Student: The target is a DUF4176 domain-containing protein from Lactobacillales: MVESKQLLPLGSIVLLEEGLQKLIIVGRGAIYRDQVTQEEVFADYMGAIYPIGVNPETTIFFQNENIDRVIFRGFSDEEEERFMEVYGKWEQELTISKKRPE

The starting antibody Fv is: VH: EVQLQQSGPELVKPGASVKVSCKASGYTFTNYNIYWVKQSHGKSLEWIGYINSNSGDTSYNQKFKGKATLTVDKSSSTAFMHLNSLTSEDSAVYYCARVPNRILSAMKYWGQGTSVTVSS VL: DIVLTQSPASLAVSLGQRATISCKASQSVEILGTNALNWYQQKPGQPPKLLIYAASFRASAIPARFSGSGSGTDFTLNIHPVQEEDAATYYCQQLKEEPYTFGGGTKLEIK

Folding the sequences together gives this model.
Amino acid sequence: MVESKQLLPLGSIVLLEEGLQKLIIVGRGAIYRDQVTQEEVFADYMGAIYPIGVNPETTIFFQNENIDRVIFRGFSDEEEERFMEVYGKWEQELTISKKRPE
Amino acid sequence: EVQLQQSGPELVKPGASVKVSCKASGYTFTNYNIYWVKQSHGKSLEWIGYINSNSGDTSYNQKFKGKATLTVDKSSSTAFMHLNSLTSEDSAVYYCARVPNRILSAMKYWGQGTSVTVSS
Amino acid sequence: DIVLTQSPASLAVSLGQRATISCKASQSVEILGTNALNWYQQKPGQPPKLLIYAASFRASAIPARFSGSGSGTDFTLNIHPVQEEDAATYYCQQLKEEPYTFGGGTKLEIK
């Protein structure tokens, strides 16, 4: 049985395991090249430090597994629901590996 | 798996120098700072400072400025701590630990420690 | 520097009882509503092991008998029920500002 994936909406605020700073989710399904393996990988989320926002030096990529606590769940309407259906199909068809949680 | 493998025990004379290594594996070295911590026998822990493994930028506890120098070699994923002009007060176990360099985080992943003993 | 004062310096607790360890900071360790205070366990010959981060959140794989509480300058680590493997020294650490100082430690013995 294939488990369905649930991502938090954009604008959700979380704490990562061991992390002391709240992150706001500003992107999902980020694709990048792993520096060690030189392979393309993807991460579930791109986050920025709340309340500062996007800053290239402090933006962080992370996975569902890295989240310890959801402080605020972001806005969700029918557009989010449709997006998650499309995202689920896209992710299942990807030929690149998900980056393991660090 | 995330590992920080530190160099072996050092027995040295007063006035000498020592270089402790901390070799990282199992993660993207340049995404993390390496923190260094001193623990004298039977005493609490003292934060020495950190080095950003990507930029090489450092920050030191003022108590250790002039005593400790932190460096990295990105090609070997290894951090180093150089201790100079050793005295008996420098005898301790020294730990490295990795911490994400983009977000303030607790110290979850530690090396096994390096014992430095300074004796005449 | 922020000074962290732990009390007691040592305690002996019967198996199954509650151990309570205090950490008091010389100034607030709060950053934007989050308490930058961590707890570590250390057994002889081992590096410290993270137990609690941000005052109250258990690190991965840490048993529920460990709990942290407090805010601002006053923090508490509770261990209940105490088990034999909990004999160790416990340290608090602040990450509010450099140097990231530790408390003096509290040695827990099982009587």

Tutor: All structures and binding outcomes here are computational predictions, and none has been measured.

Student: Numbering each chain sequentially, is VL A36M + VL A59N predicted to be harmful or helpful?

Tutor: Neither, apparently, so the starting design remains the baseline. VL Met36 rests against target Leu20, which alanine only grazes, while VL 59 makes no lasting contact either way. VH Arg98 gains a salt bridge to target Glu18, but VH Leu104 loses its packing against target Leu20 and Gln21, so gains and losses may cancel.

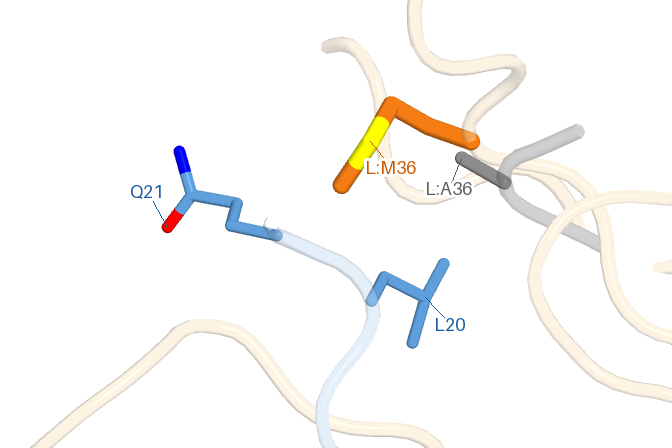
VL A36M is shown near target Leu20 and Gln21, with the old side chain gray, the new one orange and target residues blue. The close-ups each come from a single predicted structure, whose polar contacts are dashed; only those that persist from model to model count as bonds in the text.

Student: Is the interaction likely to be reinforced by VH N33Y + VH N54Y + VL T34V?

Tutor: No, likely undermined. Neither VH asparagine has a steady target contact in the baseline, and VL Thr34 only brushes target Leu20. The variant has no reliable bound structure, so its contacts cannot explain the loss.

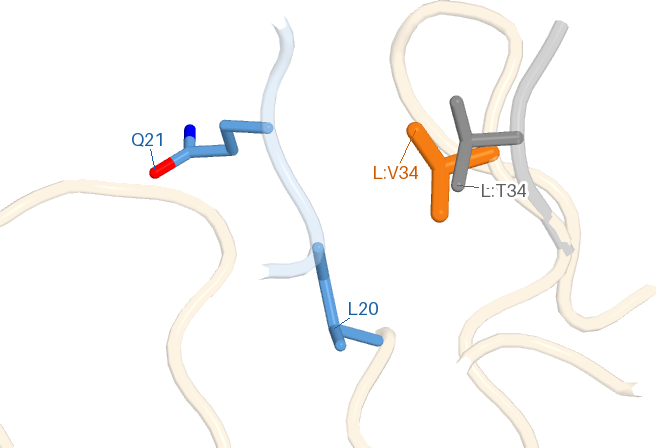
VL T34V is overlaid on the baseline pose beside target Leu20 and Gln21.

Student: In the model, does VH L104Y + VL A36T tighten or loosen the complex?

Tutor: It loosens the modelled complex greatly. VH Leu104, in CDR-H3, lies against target Leu20 and Gln21 and pairs its backbone with that of Leu20. A long tyrosine might disturb that pairing, but the new arrangement is uncertain, and VL Thr36 could also be responsible.

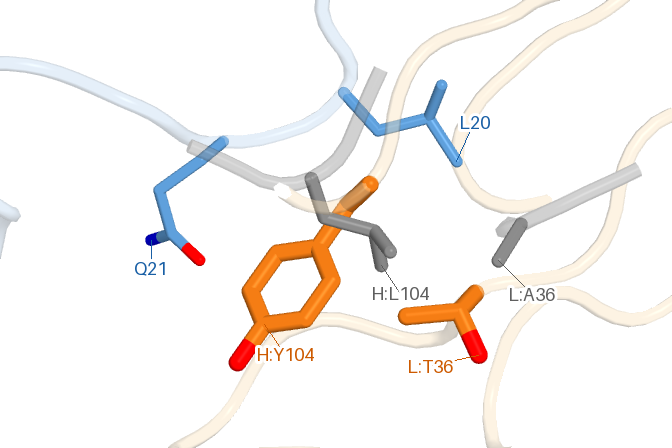
VH L104Y and VL A36T appear with target Leu20 and Gln21.

Student: Does predicted binding rise after VH L104I + VL T34E + VL N35G?

Tutor: No, it falls, and no dependable pose emerges. All three positions border target Leu20. Isoleucine branches close to a hydrogen-bonded backbone, glutamate brings charge near a hydrophobic side chain, and glycine may slacken CDR-L1. Any of these could contribute.

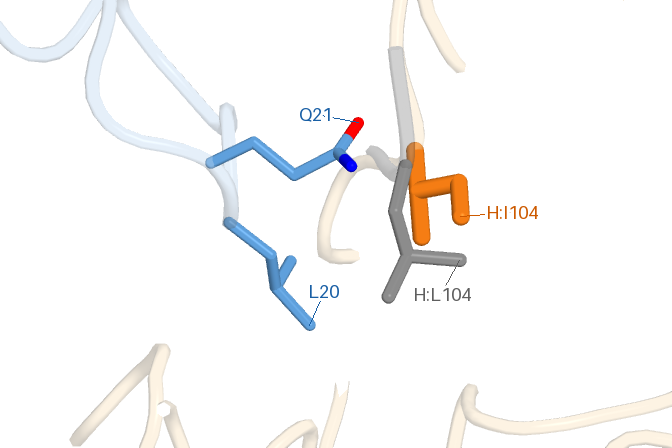
VH L104I is shown beside target Leu20 and Gln21.

Student: Does VL A36Y + VL N38K + VL A54V rank as a stronger binder, a weaker binder or no change?

Tutor: A much weaker predicted binder. Each original residue lightly touches target Leu20. Enlarging all three, with a charge among them, may crowd that leucine, though there is no trustworthy structure to confirm it.

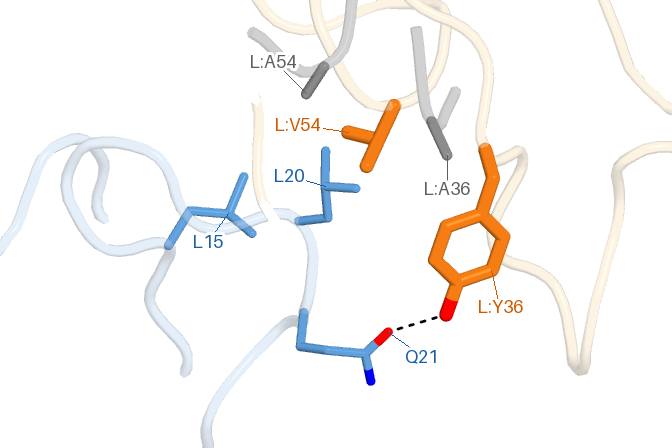
VL A36Y and VL A54V appear with target Leu15, Leu20 and Gln21.

Student: In what direction, if any, would VH A106G + VL L95F move binding?

Tutor: Sharply downward, by prediction. VH Ala106 makes a backbone-to-backbone hydrogen bond with target Glu18, and VL Leu95 sits against target Leu20. Glycine could make that backbone too mobile, or phenylalanine could fit poorly. The variant's placement is too uncertain to say which.

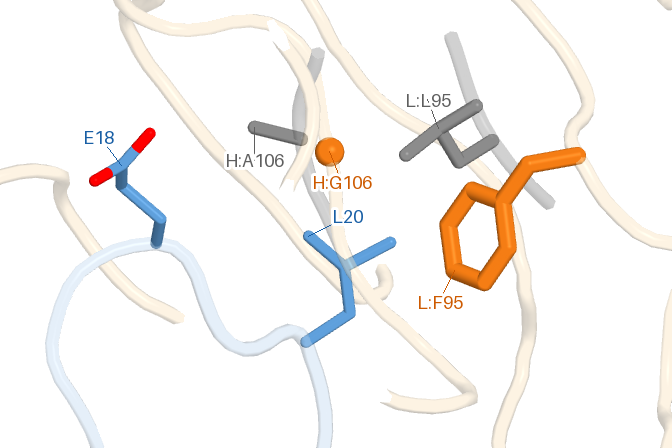
VH A106G and VL L95F are shown with target Glu18 and Leu20.

Student: Is VH Y27R + VH S105L + VL A36L expected to harm or help?

Tutor: To harm, apparently, and badly. VH Tyr27 has no steady contact, VH Ser105 skims target Glu18, Gly19 and Leu20, and VL Ala36 grazes that same leucine. There may be little room for a larger residue at VH 105, but without a settled pose that remains a guess.

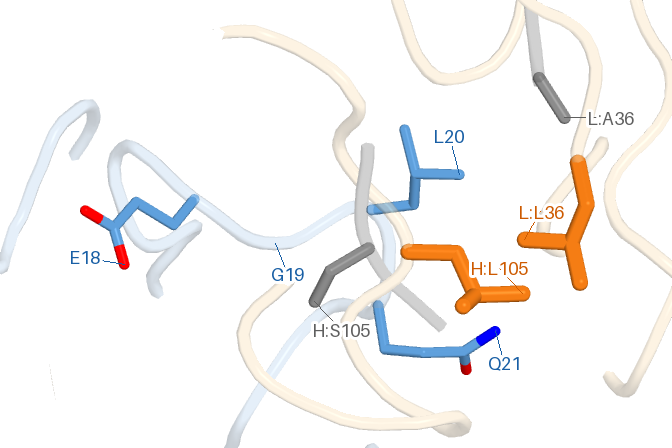
VH S105L and VL A36L appear along target Glu18 through Gln21.

Student: Is VH S105W + VL A36W + VL L95F likely to reinforce the interaction?

Tutor: No, likely to undermine it severely. Three large aromatics replace smaller residues around target Leu20, including VL Leu95, which already packs there. Overcrowding is plausible, although the new contacts cannot be assigned.

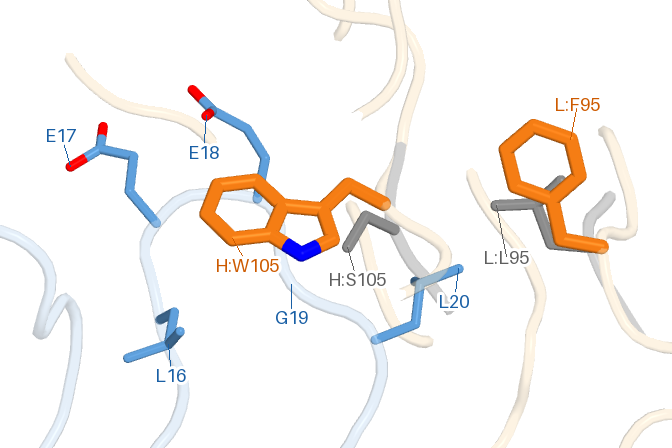
VH S105W and VL L95F appear along target Leu16 through Leu20.

Student: Does VH S105T + VL Y53A tighten or loosen the modelled complex?

Tutor: It loosens it greatly, leaving no credible pose. VL Tyr53, a framework residue, lies across target Glu17 through Leu20 and hydrogen-bonds to target Asp68 and the Leu16 backbone. Alanine supplies neither ring nor hydroxyl, which is probably costly, though VH Thr105 may share the blame.

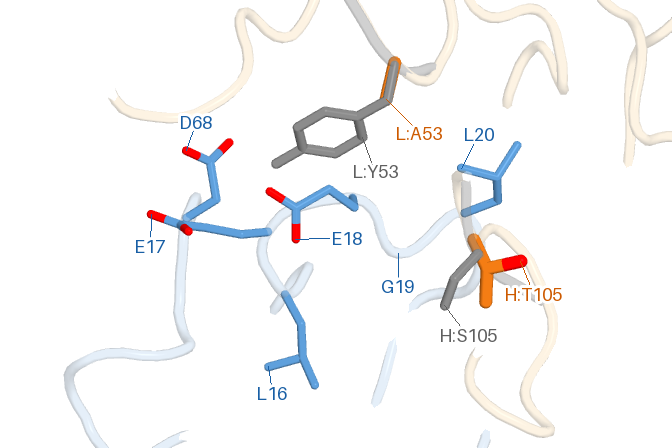
VL Y53A and VH S105T are overlaid on the baseline pose with target Leu16 through Leu20 and Asp68.

Student: Does computed binding rise after VH N54Y + VH I103Y + VH L104H?

Tutor: Yes, it rises, and this becomes the baseline. VH Tyr54 reaches target Val36, where asparagine has no steady partner. VH Tyr103 trades isoleucine's contacts with target Gln21, Leu23 and Ile60 for packing against Leu16 and Gly19 and a hydrogen bond to the Glu17 backbone. VH His104 keeps the backbone pairing with target Leu20 and still lies against Leu20 and Gln21. Tyrosine's ability to both pack and hydrogen-bond may suit this loop, but no mutation can be credited alone.

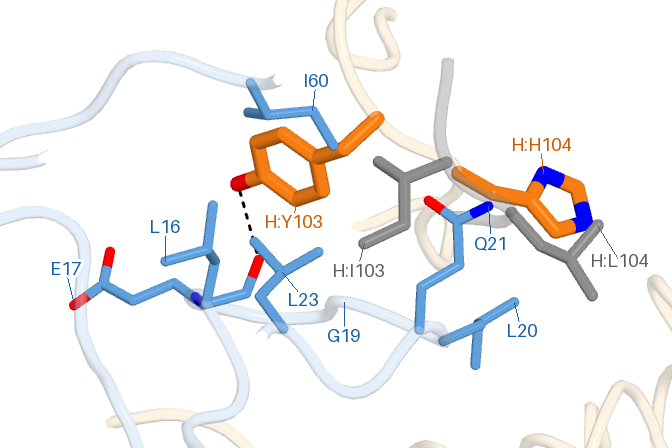
VH L104H and VH I103Y are shown with target Leu16, Glu17, Gly19, Leu20, Gln21, Leu23 and Ile60.

Student: Where does VH N31Q + VH S105G + VL R58K belong: stronger, weaker or unchanged?

Tutor: Much weaker, in the prediction. VH Gly105 gives up serine's packing against target Glu18, and VH Lys108 loses its salt bridge to that residue, although VH Arg98 gains one. VH 31 still grazes target Glu102, and the VL 58 backbone still bonds to target Arg69, so suspicion falls on the glycine.

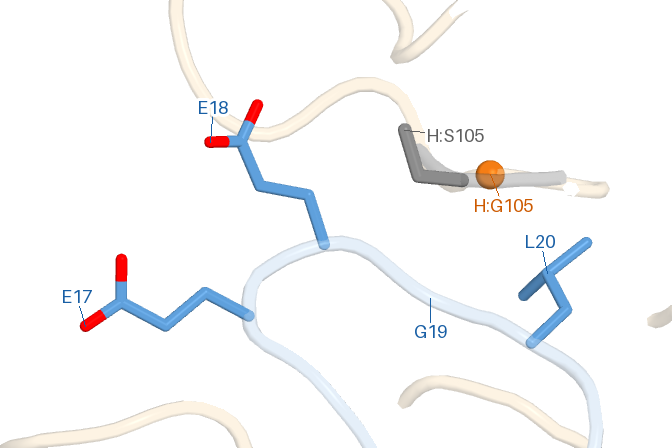
VH S105G appears beside target Glu17 through Leu20.

Student: Which way, if any, would VH Y54S + VH H104V + VH K108R move predicted binding?

Tutor: Steeply downward. The mutations replace the tyrosine on target Val36, the histidine on target Leu20 and Gln21, and the lysine paired with target Glu18. Arginine preserves the charge but changes its shape. With no reliable pose, the costs cannot be separated.

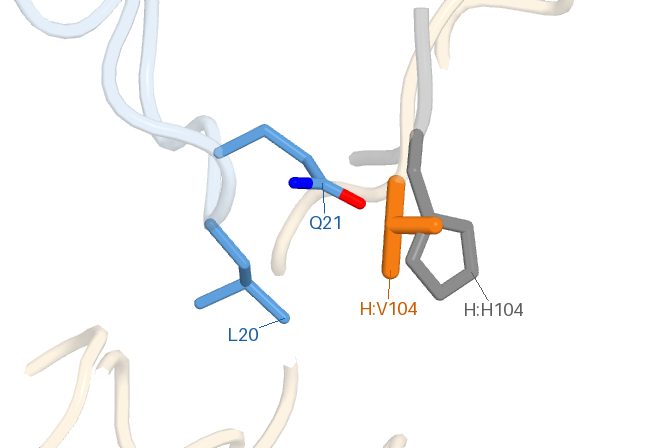
VH H104V is shown with target Leu20 and Gln21.

Student: Is VH T30A + VH N31E harmful or helpful in the model?

Tutor: Helpful, apparently, and both join the baseline. VH Ala30 settles against target Val36, which threonine only brushes. VH Glu31 forms a salt bridge with target Lys99, whereas asparagine merely grazes target Glu102. The new carboxylate also lies near acidic target Asp34 and Glu102, but the gains seem to outweigh any repulsion.

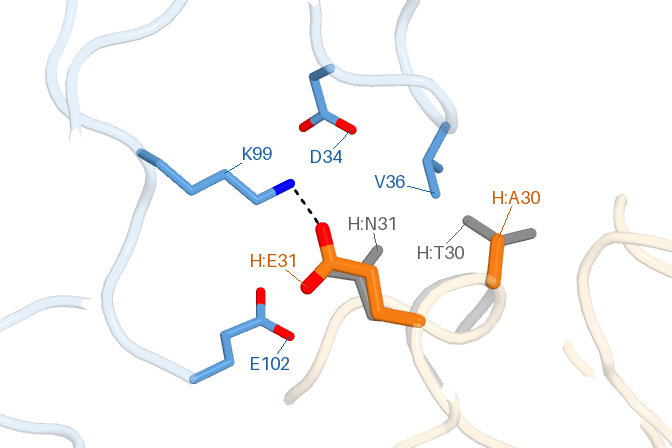
VH N31E and VH T30A appear with target Asp34, Val36, Lys99 and Glu102.

Student: Is the interaction likely to be reinforced by VH Y27N + VH E31F + VH Y103R?

Tutor: No, likely undermined, and heavily. Phenylalanine cannot keep the salt bridge to target Lys99, and arginine may poorly replace the ring against target Leu16 and Gly19. VH Tyr27 has only a glancing contact to lose. These are inferences from the baseline, since the variant's pose is unresolved.

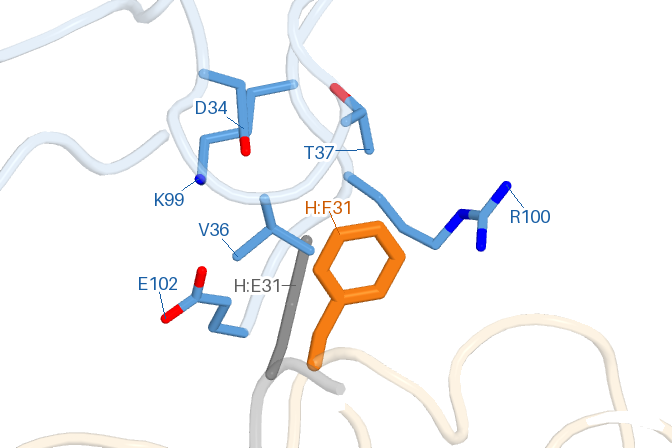
VH E31F is shown among target Asp34, Val36, Lys99 and Glu102.

Student: In the model, does VH S105T + VL L95P tighten or loosen the complex?

Tutor: It loosens the modelled complex greatly. VH Thr105 only skims target Glu18, where serine packs, and VH Tyr103 loses its hydrogen bond to the target Glu17 backbone. The extra methyl may displace CDR-H3. VL Pro95 still contacts target Leu20, though proline could strain its own loop.

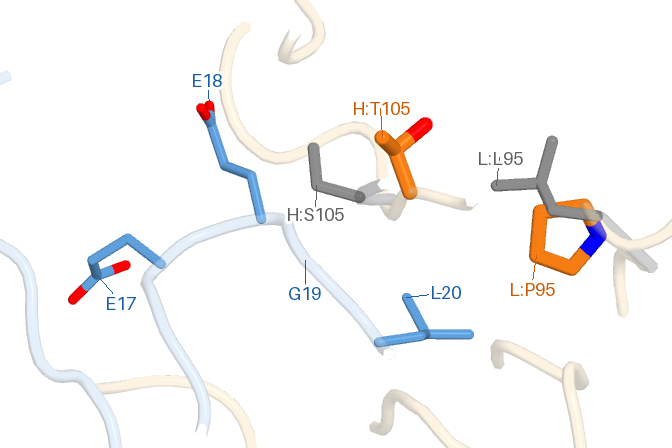
VH S105T and VL L95P appear along target Glu17 through Leu20.

Student: Does predicted binding rise after VH Y54S + VH H104V + VH S105A?

Tutor: No, it falls a long way. VH Ser54 loses tyrosine's packing against target Val36 and its hydrogen bond to the target Gln35 backbone. VH Val104 and Ala105 retain their predecessors' contacts. That points toward the missing tyrosine, though it may not explain so large a drop.

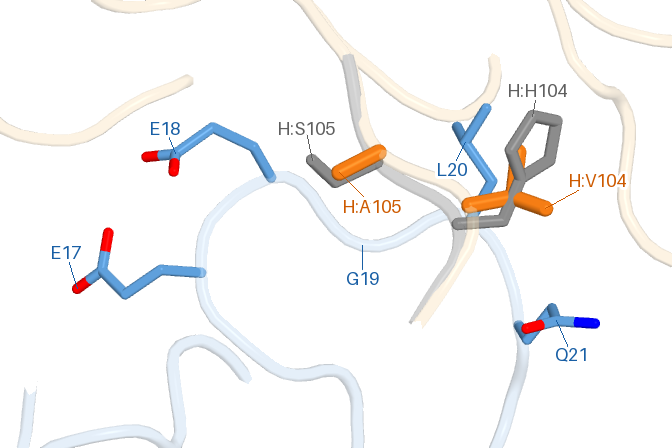
VH H104V and VH S105A are shown along target Glu17 through Gln21.

Student: Is VH E31F + VH Y54R + VL L32F a stronger binder, a weaker binder or no change?

Tutor: A weaker predicted binder. VH Phe31 exchanges the salt bridge to target Lys99 for packing against target Val36 and Glu102. VH Arg54 stays on Val36 but loses the bond to target Gln35. VL Phe32 covers target Pro51 as well as Ile52. The added packing seems not to repay the lost polar contacts.

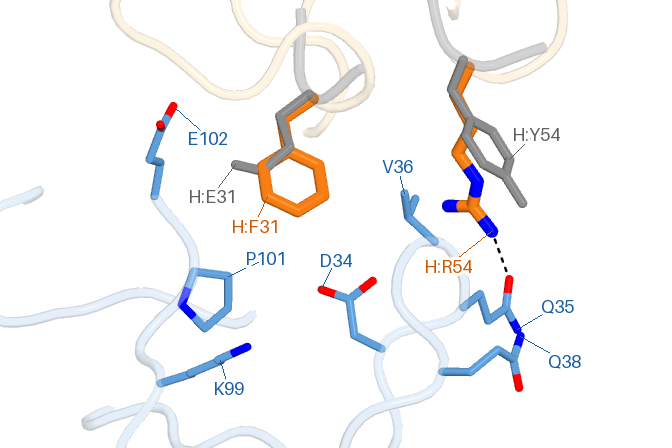
VH E31F and VH Y54R appear with target Asp34, Gln35, Val36, Lys99 and Glu102.

Student: In what direction, if any, would VH Y27W + VH N101T + VL T34V move binding?

Tutor: Upward, by prediction, and all three are kept. VL Val34 nestles against target Leu20 and Lys22, which threonine only brushes. Swapping a hydroxyl for a methyl plausibly suits the leucine and the lysine's hydrocarbon stem. VH 27 still just grazes target Glu102, and VH 101 still has no steady contact, but hydrogen bonds appear from VH Tyr32 to target Glu102 and from the VH His104 backbone to target Gln21. Valine need not be the sole cause.

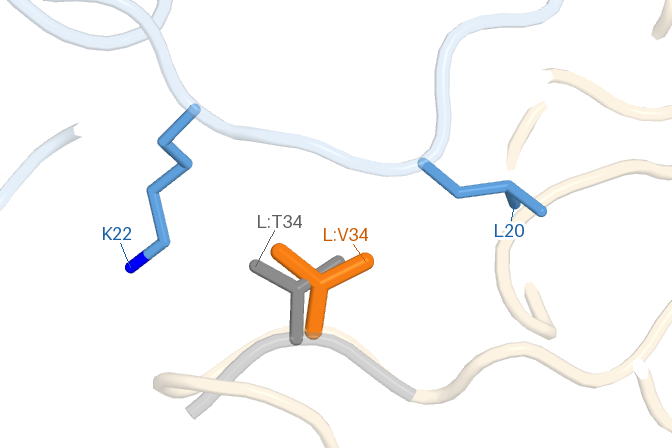
VL T34V is shown beside target Leu20 and Lys22.

Student: Which design is best overall?

Tutor: This last one, predicted to bind far better than the start. It carries VH Y27W + T30A + N31E + N54Y + N101T + I103Y + L104H and VL T34V: VH: EVQLQQSGPELVKPGASVKVSCKASGWTFAEYNIYWVKQSHGKSLEWIGYINSYSGDTSYNQKFKGKATLTVDKSSSTAFMHLNSLTSEDSAVYYCARVPTRYHSAMKYWGQGTSVTVSS VL: DIVLTQSPASLAVSLGQRATISCKASQSVEILGVNALNWYQQKPGQPPKLLIYAASFRASAIPARFSGSGSGTDFTLNIHPVQEEDAATYYCQQLKEEPYTFGGGTKLEIK

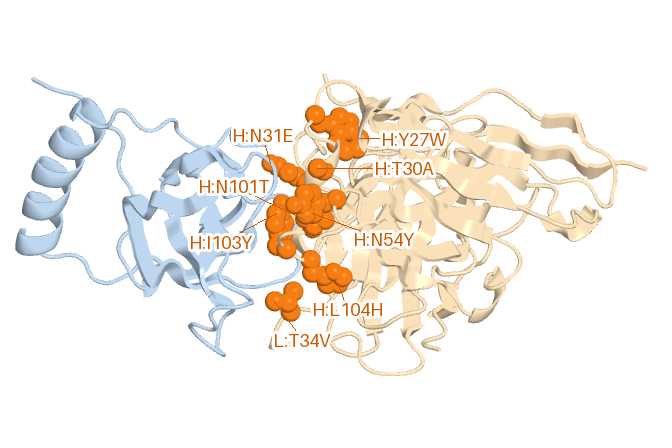
The final complex shows the target in pale blue, the binder in pale orange and the side chains that differ from the start as orange spheres.

Student: What does this target want from a binder?

Tutor: The predictions favor a close fit around target Leu16 through Lys22. CDR-H3 supplies backbone hydrogen bonds from VH His104 and Ala106, a ring that packs and hydrogen-bonds at VH Tyr103, a small serine at VH 105, and a positive VH Lys108 for target Glu18. Modest aliphatic side chains at VL 34 and 95 meet target Leu20, while VL Tyr53 offers a ring to the loop and a hydrogen bond to target Asp68. Hydrophobic VL Leu32, Leu50 and Phe57 extend the packing.

At a second patch, they favor VH Ala30 against target Val36, an acidic VH 31 for target Lys99, and hydroxyls at VH 28 and 32 for target Glu102. Every variant that removes VH Tyr54 fares worse, although it is not among the final model's steady contacts.

They disfavor variants that pile bulky or charged residues around target Leu20, replace VH Ser105, or strip away these polar contacts. Because the mutations come in groups, such preferences are inferred and depend on context: VH N54Y and VL T34V each appear in an improved design, yet fare worse together with VH N33Y.